# Fitting a minibinder to a DUF2087 protein

The target, a bacterial DUF2087 domain-containing protein: MPQLNLDDIPVAEQESILRAFFKEGPDGPLQSYPAQDKKKFVVLVQIAKMFELGTTYKALDVNLKIKSRFEDVATLRRDLIEFGLFERTPDGKEYRRLI

The starting minibinder, 94 residues long: NPKVAPKELGDFAERVMEIIPKTKDAMQKVLRKFDNYSEEQKEGLRGMVGVMTLFEDGEADEEFSKMSAEEVKEKMKKFDEGKVVFQKLAKALQ

Backbone model:
């Protein structure tokens, strides 16, 4: 995956994406998951804010917190890794927020 | 490994599948406050949601086949105990 950076996305565009995908506000449910990688990244960064930077979480706790926002937990969990927002242990049991 | 009786597992699966759509909206609200709960409450929610996720993803048959009868019954018990925790937390948010 190419590395994406929020600083490369105009703030107005970031806000537009968040309004479109979090219709009850940025801390509420994700309504649908975007198809475009730029939009995915903005959404995933917003989801990642539920977690403390550099903190390690049990996989089940990551799932529970993501489930509070979106039904397809597996897709978001994989993309959090693929877009570089999280890393996970080789056994898949622990996740750590990087960005 | 000895397995849980097919009828008992089938009855459990029916309970889990019935609850999933009925709890969807309330579960999102309950889980938004996850970090604020006691460890006992968190463990209850883990037990309920862990099982729900296996059924939602279509993985329950495969995952349960890897478990002993005792492990399956423990999962069933943890789901039922977690449902009680969930119901109390959901009621508190009303």
């Amino acid at each position: 995956m190419p590395q994406l950076n929020l600083d490369d996305i105009p703030v107005a565009e970031q806000e537009s994406i968040l309004r479109a995908f979090f219709k009850e506000g940025p801390d509420g449910p994700l309504q649908s998951y975007p198809a475009q990688d730029k939009k995915k990244f903005v959404v995933l960064v917003q989801i990642a804010k539920m977690f403390e930077l550099g903190t390690t979480y049990k996989a089940l706790d990551v799932n529970l917190k993501i489930k509070s926002r979106f039904e397809d937990v597996a897709t978001l969990r994989r993309d959090l890794i693929e877009f570089g927002l999280f890393e996970r242990t080789p056994d898949g049991k622990e996740y750590r927020r990087l960005i | 490994n000895p397995k849980v009786a097919p009828k008992e597992l089938g009855d459990f699966a029916e309970r889990v599948m019935e609850i999933i759509p009925k709890t969807k909206d309330a579960m999102q609200k309950v889980l938004r406050k996850f970090d604020n709960y006691s460890e006992e409450q968190k463990e209850g929610l883990r037990g309920m949601v862990g099982v729900m996720t296996l059924f939602e993803d279509g993985e329950a048959d495969e995952e349960f086949s890897k478990m002993s009868a005792e492990e399956v019954k423990e999962k069933m018990k943890k789901f039922d105990e977690g449902k009680v925790v969930f119901q109390k937390l959901a009621k508190a948010l009303q």

The site was a mostly helical stretch of the target, from L60 to R77, together with a loop at D27 to P29. At the start, binder residues L31 and F34 on helix 1 and R46 and V49 on helix 2 gathered around target L64, with salt bridges nearby.

All the structures and binding effects we will follow were computed, and none was measured. Each round made swaps in the baseline, the best design up to that point. Residues are the binder's unless I call them the target's.

## Helix 2 and the target's helical face

Round 1 tried I19T+D57E+K75A, on helices 1, 2 and 4, where none of the old residues steadily touched the target. The set was predicted to be helpful and became the baseline. E57 lay against target A74 and formed a salt bridge with target R77, while T19 and A75 made no lasting contact. The bridge was a plausible cause, though this round could not separate the swaps.

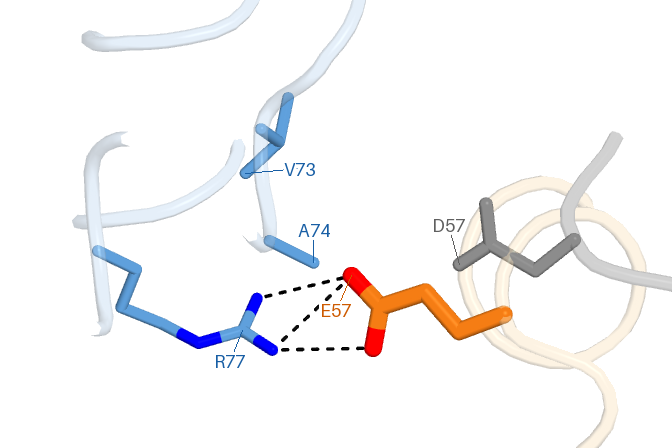
D57E near target V73, A74 and R77, with the old side chain gray, the new one orange and target residues blue. Only one of the repeated predictions is pictured each time, with dashes for its possible hydrogen bonds; only those that persist from model to model count as bonds in the text.

Round 2 applied E57D alone, shortening the residue that met target A74 and R77. It underperformed in silico. Aspartate only grazed target A74 and lost the bridge, suggesting that glutamate's extra methylene supplied the necessary reach.

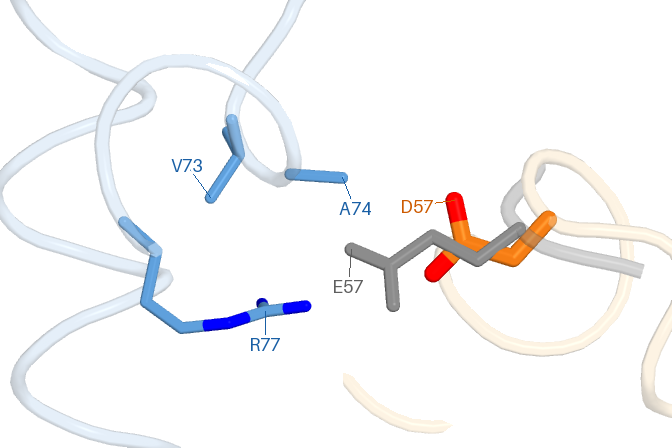
E57D beside target V73, A74 and R77.

Round 3, V49M+E57V, changed a valine resting on target L64 and that same glutamate. The pair was computed to be strongly unfavorable. M49 touched target L64 and K67, but V57 had no steady partner, and M27 left target K67. Losing the bridge probably contributed, although methionine may have carried its own cost.

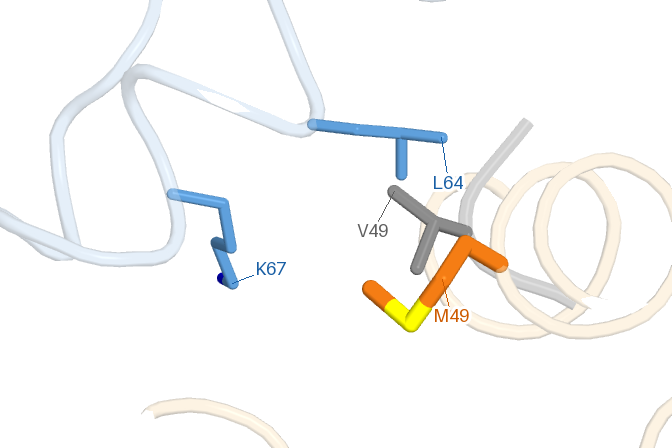
V49M with target L64 and K67.

Round 4 made E56D, in the acid paired with target K67. The result was inferior by the score. D56 kept the salt bridge, so the contacts did not explain the decline; perhaps the shorter chain paired less comfortably.

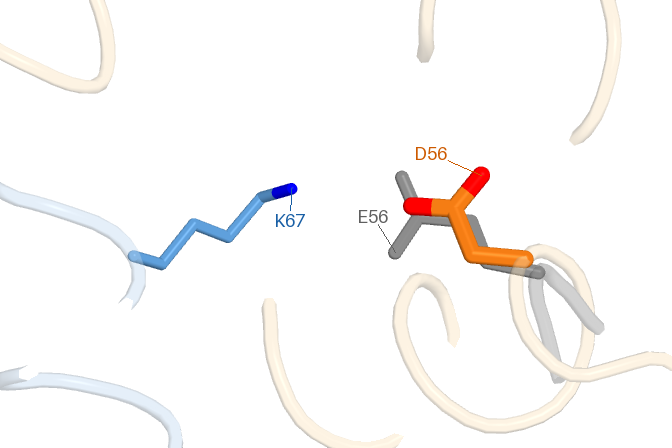
E56D next to target K67.

In round 5, G44A+T53L replaced a glycine with no steady contact and a threonine that brushed target N63. This was predicted to be beneficial, and both swaps were carried forward. L53 settled against target N63 and V73, although Q28 lost touch with target P29 and R46 with target L64. Leucine may have buried more nonpolar surface, while A44, still without a partner, may have steadied the helix.

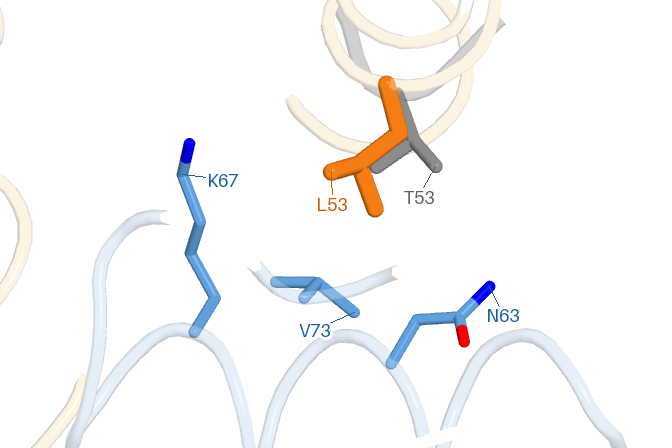
T53L among target N63, K67 and V73.

## The loop edge and the binder's periphery

Round 6 tested Q28L on helix 1, where glutamine touched target S68 and hydrogen-bonded to the backbone of target R69. The swap was predicted to be harmful. Leucine touched both residues, and R46 regained target L64, but this apparently did not repay the lost hydrogen bond.

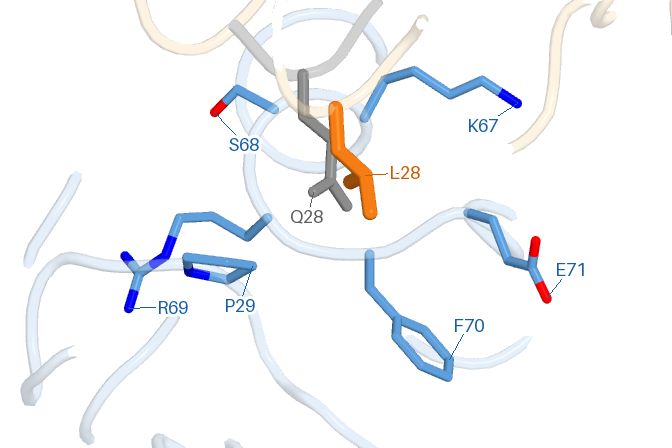
Q28L with target P29 and K67 through E71.

Round 7 introduced E39P, at a helix 2 position with no stable target contact. It outperformed the baseline in silico and was kept. Proline made no steady contact either, leaving the gain unexplained at the interface. Its rigid ring may have suited the beginning of the helix.

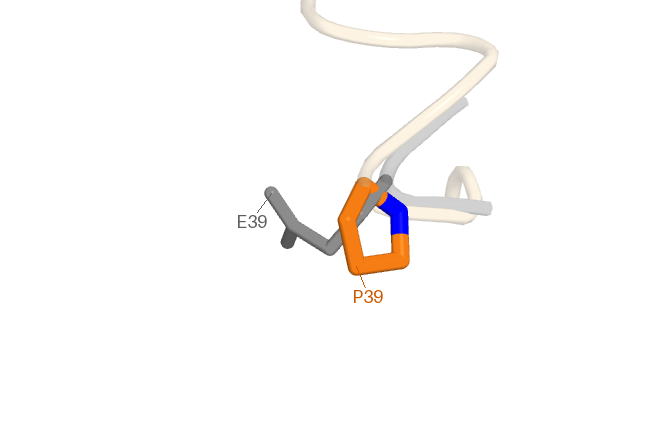
E39P, with no target residue near enough to draw.

## Around target L64 and its charged flanks

Round 8 combined R46Y+E56Y+E57D. The old residues bridged to target D61, K67 and R77 respectively, and R46 also lay along target L60 and L64. The combination was predicted to be severely deleterious. The binder could not be placed reliably, plausibly because several charge pairs were disturbed together.

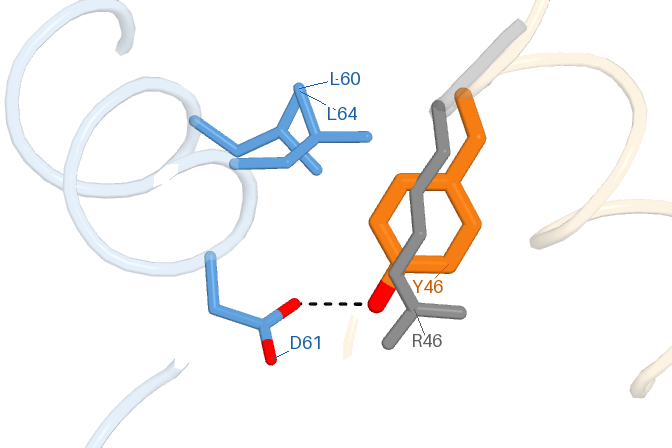
R46Y with target L60, D61 and L64.

Round 9 changed only that arginine, the partner of target D61, through R46W. It was far inferior by the score. Tryptophan still covered target L60 and L64, and even hydrogen-bonded to target D61. A bulky neutral ring, it seems, could not stand in for a flexible chain with a positive tip.

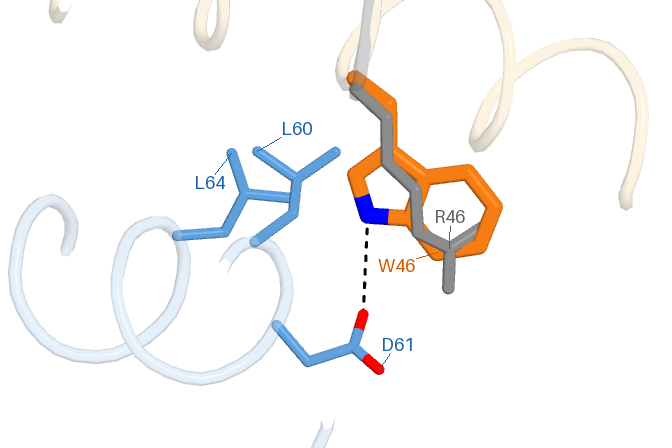
R46W beside target L60, D61 and L64.

Round 10, L31W, enlarged a leucine nestled among target L64, K67 and S68. It was computed to be highly unfavorable. No dependable bound arrangement emerged, probably because the indole ring was too large for that space.

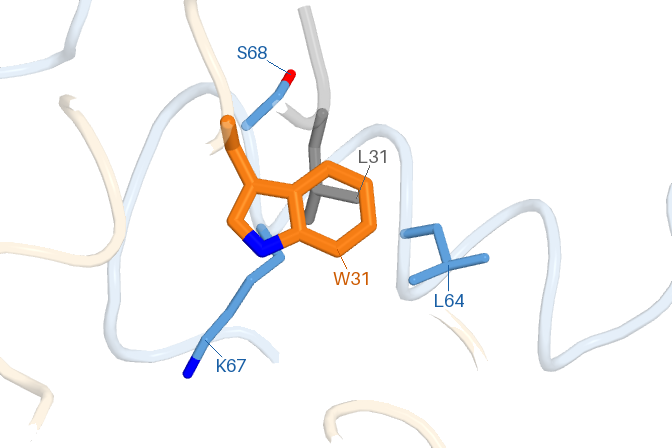
L31W with target L64, K67 and S68.

Round 11 made R46I+E57K, replacing the partners of target D61 and R77. The variant underperformed badly in silico, and its position on the target was uncertain. Isoleucine could not pair with an acid, and lysine would be expected to repel target R77, so either swap may have contributed.

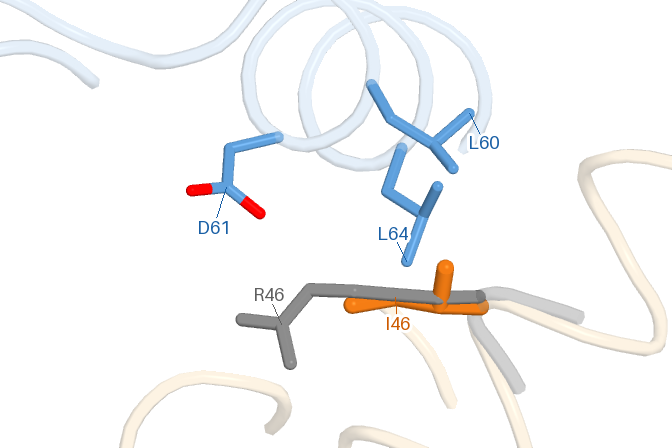
R46I near target L60, D61 and L64.

In round 12, R32L+R46V replaced an arginine that skimmed target D27, G28 and S68, and the one bridging to target D61. This was predicted to be very harmful. L32 leaned on target S68, and V46 retained target L60 and L64. The missing bridge was the likelier cause, given round 9, though R32L was never tested alone.

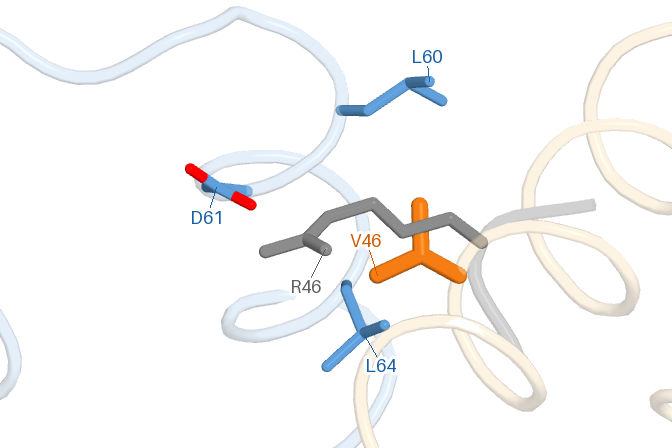
R46V with target L60, D61 and L64.

Round 13 repeated E57D on the newer baseline, where glutamate still met target A74 and R77. Again it was computed to be unfavorable. Aspartate kept only a faint touch on target A74, supporting the idea that length mattered as well as charge.

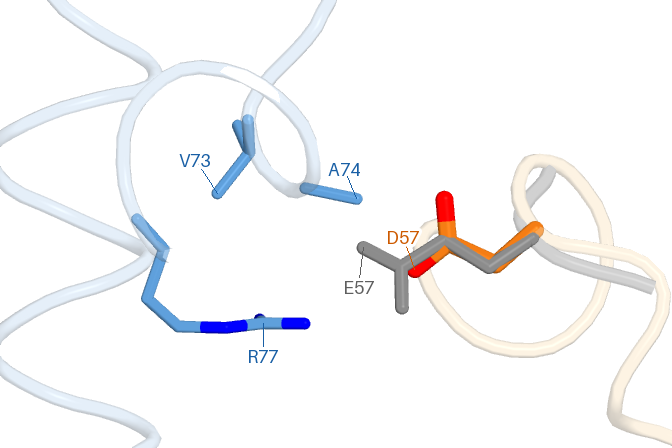
E57D near target V73, A74 and R77.

## Along helix 1 and across to helix 2

Round 14, M27L+R32K, changed a methionine lying against target K67 and the arginine skimming the target's D27 loop. The pair was predicted to be deleterious. K32 gained a hydrogen bond to the backbone of target D27, but L27 scarcely reached target K67. Meanwhile, K24 lost its salt bridge with target E71, and E56 came near that same acid. Looser packing and charge repulsion may have outweighed the new bond.

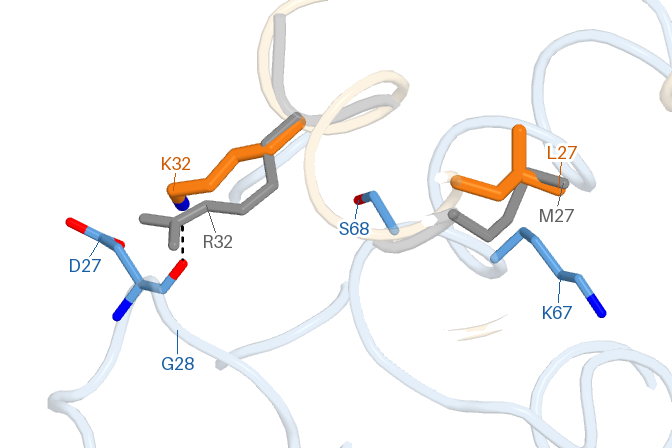
R32K and M27L with target D27, G28, K67 and S68.

Round 15 tried K24Y+Q28M+E56S. K24 had paired with target E71 and E56 with target K67, while Q28 touched target P29 and S68 and bonded to the backbone of target R69. The design was greatly inferior by the score. Y24 stayed against target E71 and M28 spread as far as target F70, but both bridges and the hydrogen bond vanished. Broader packing was apparently a poor trade for these polar links.

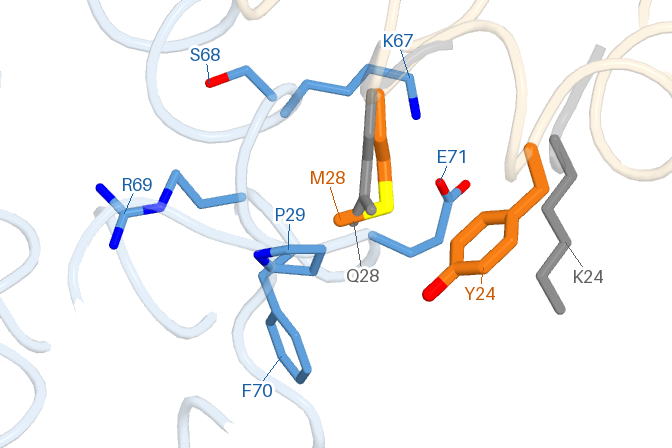
Q28M and K24Y with target P29 and K67 through E71.

Round 16 brought F34E+L45V+L53M. F34 had rested on target L64, L45 had grazed it, and L53 had met target N63 and V73. The set underperformed in silico. M53 added target K67 to those contacts, but E34 and V45 held none, and D35 lost its bridge to target K65. Uncovering the hydrophobic target L64 may have been part of the cost.

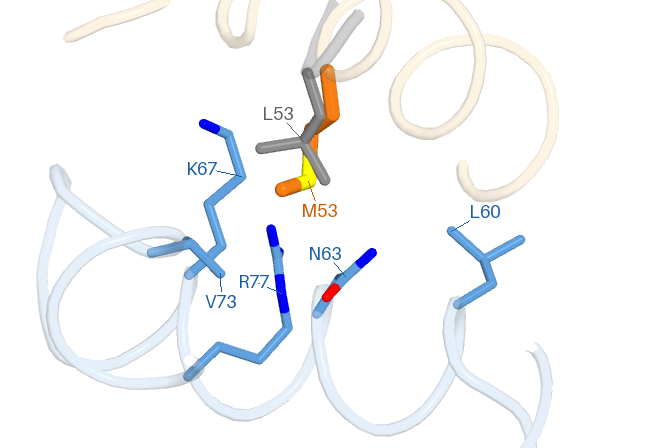
L53M among target L60, N63, K67, V73 and R77.

Round 17, K24R+D35E+R46I, altered the partners of target E71, K65 and D61. It was predicted to be strongly deleterious. R24 and E35 preserved their bridges, whereas I46 kept only the contacts with target L60 and L64. That pointed again to the charge at position 46, without isolating it.

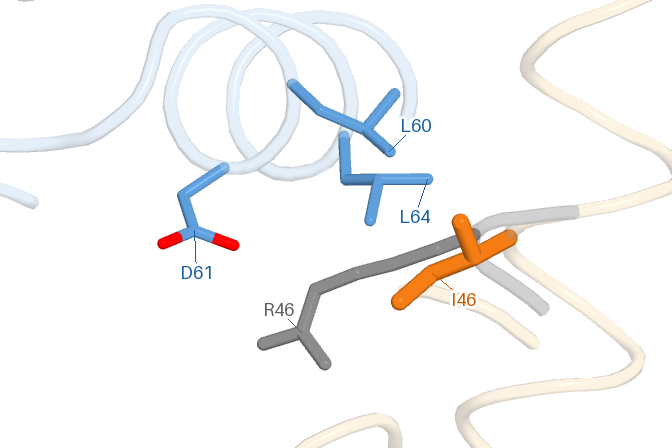
R46I alongside target L60, D61 and L64.

Round 18 made L31S+R46V, at the leucine among target L64, K67 and S68 and the arginine paired with target D61. This was computed to be very unfavorable. No trustworthy placement resulted, perhaps because small, polar serine gave up hydrophobic contact just as valine gave up the bridge.

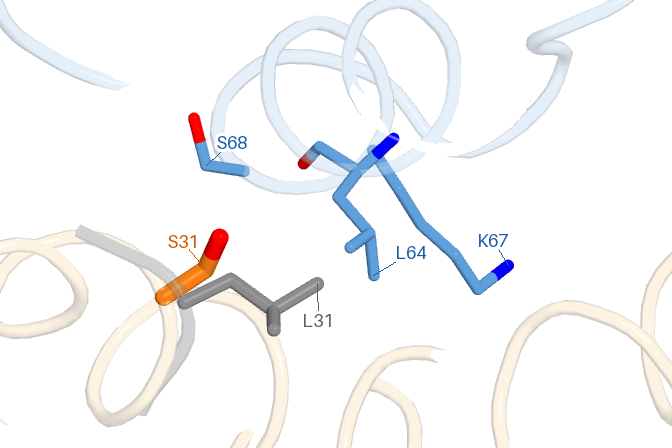
L31S, laid onto the earlier design's pose, with target L64, K67 and S68.

Round 19 tested N36K, at a helix 1 asparagine with no steady target contact. It was predicted to be neutral, and the baseline stayed as it was. Lysine found no partner either, which probably explained the indifference.

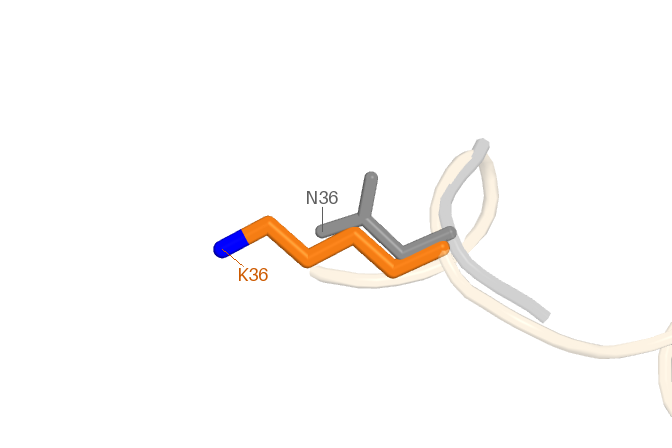
N36K, with no target residue close enough to show.

## The interface as a whole

The best design carried I19T+E39P+G44A+T53L+D57E+K75A. It was far superior to the start by the score, and its interface was predicted with confidence.

Its sequence: NPKVAPKELGDFAERVMETIPKTKDAMQKVLRKFDNYSPEQKEALRGMVGVMLLFEEGEADEEFSKMSAEEVKEAMKKFDEGKVVFQKLAKALQ

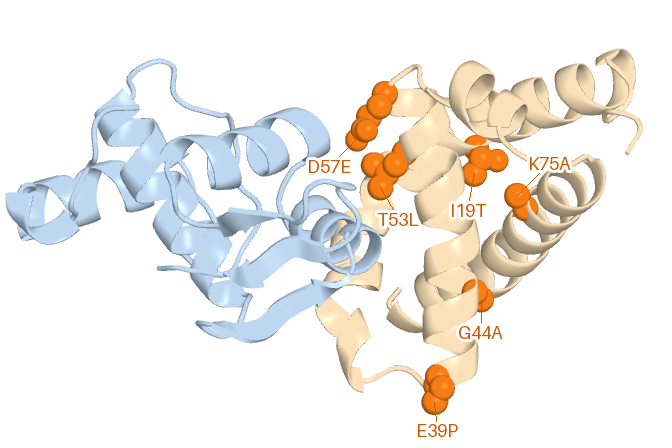
The whole final complex, with the target pale blue, the binder pale orange and side chains that differ from the start as orange spheres.

So what did this target want? The predictions favored a hydrophobic center, with L31, F34 and V49 around target L64, M27 against target K67, and L53 over target N63 and V73. At position 31, they preferred leucine's moderate bulk.

Around that center, they favored complementary charges with enough reach: arginine at 46 for target D61, and glutamate rather than aspartate at 56 and 57 for target K67 and R77. K24 and D35 added bridges to target E71 and K65, and glutamine at 28 supplied a hydrogen bond to the backbone of target R69. Away from the contacts, proline was favored at 39.

The predictions argued against crowding position 31, shortening the helix 2 glutamates that met the target, or trading polar links for nonpolar contact. Most consistently, they argued against replacing R46, since every variant without it fell far behind in predicted binding.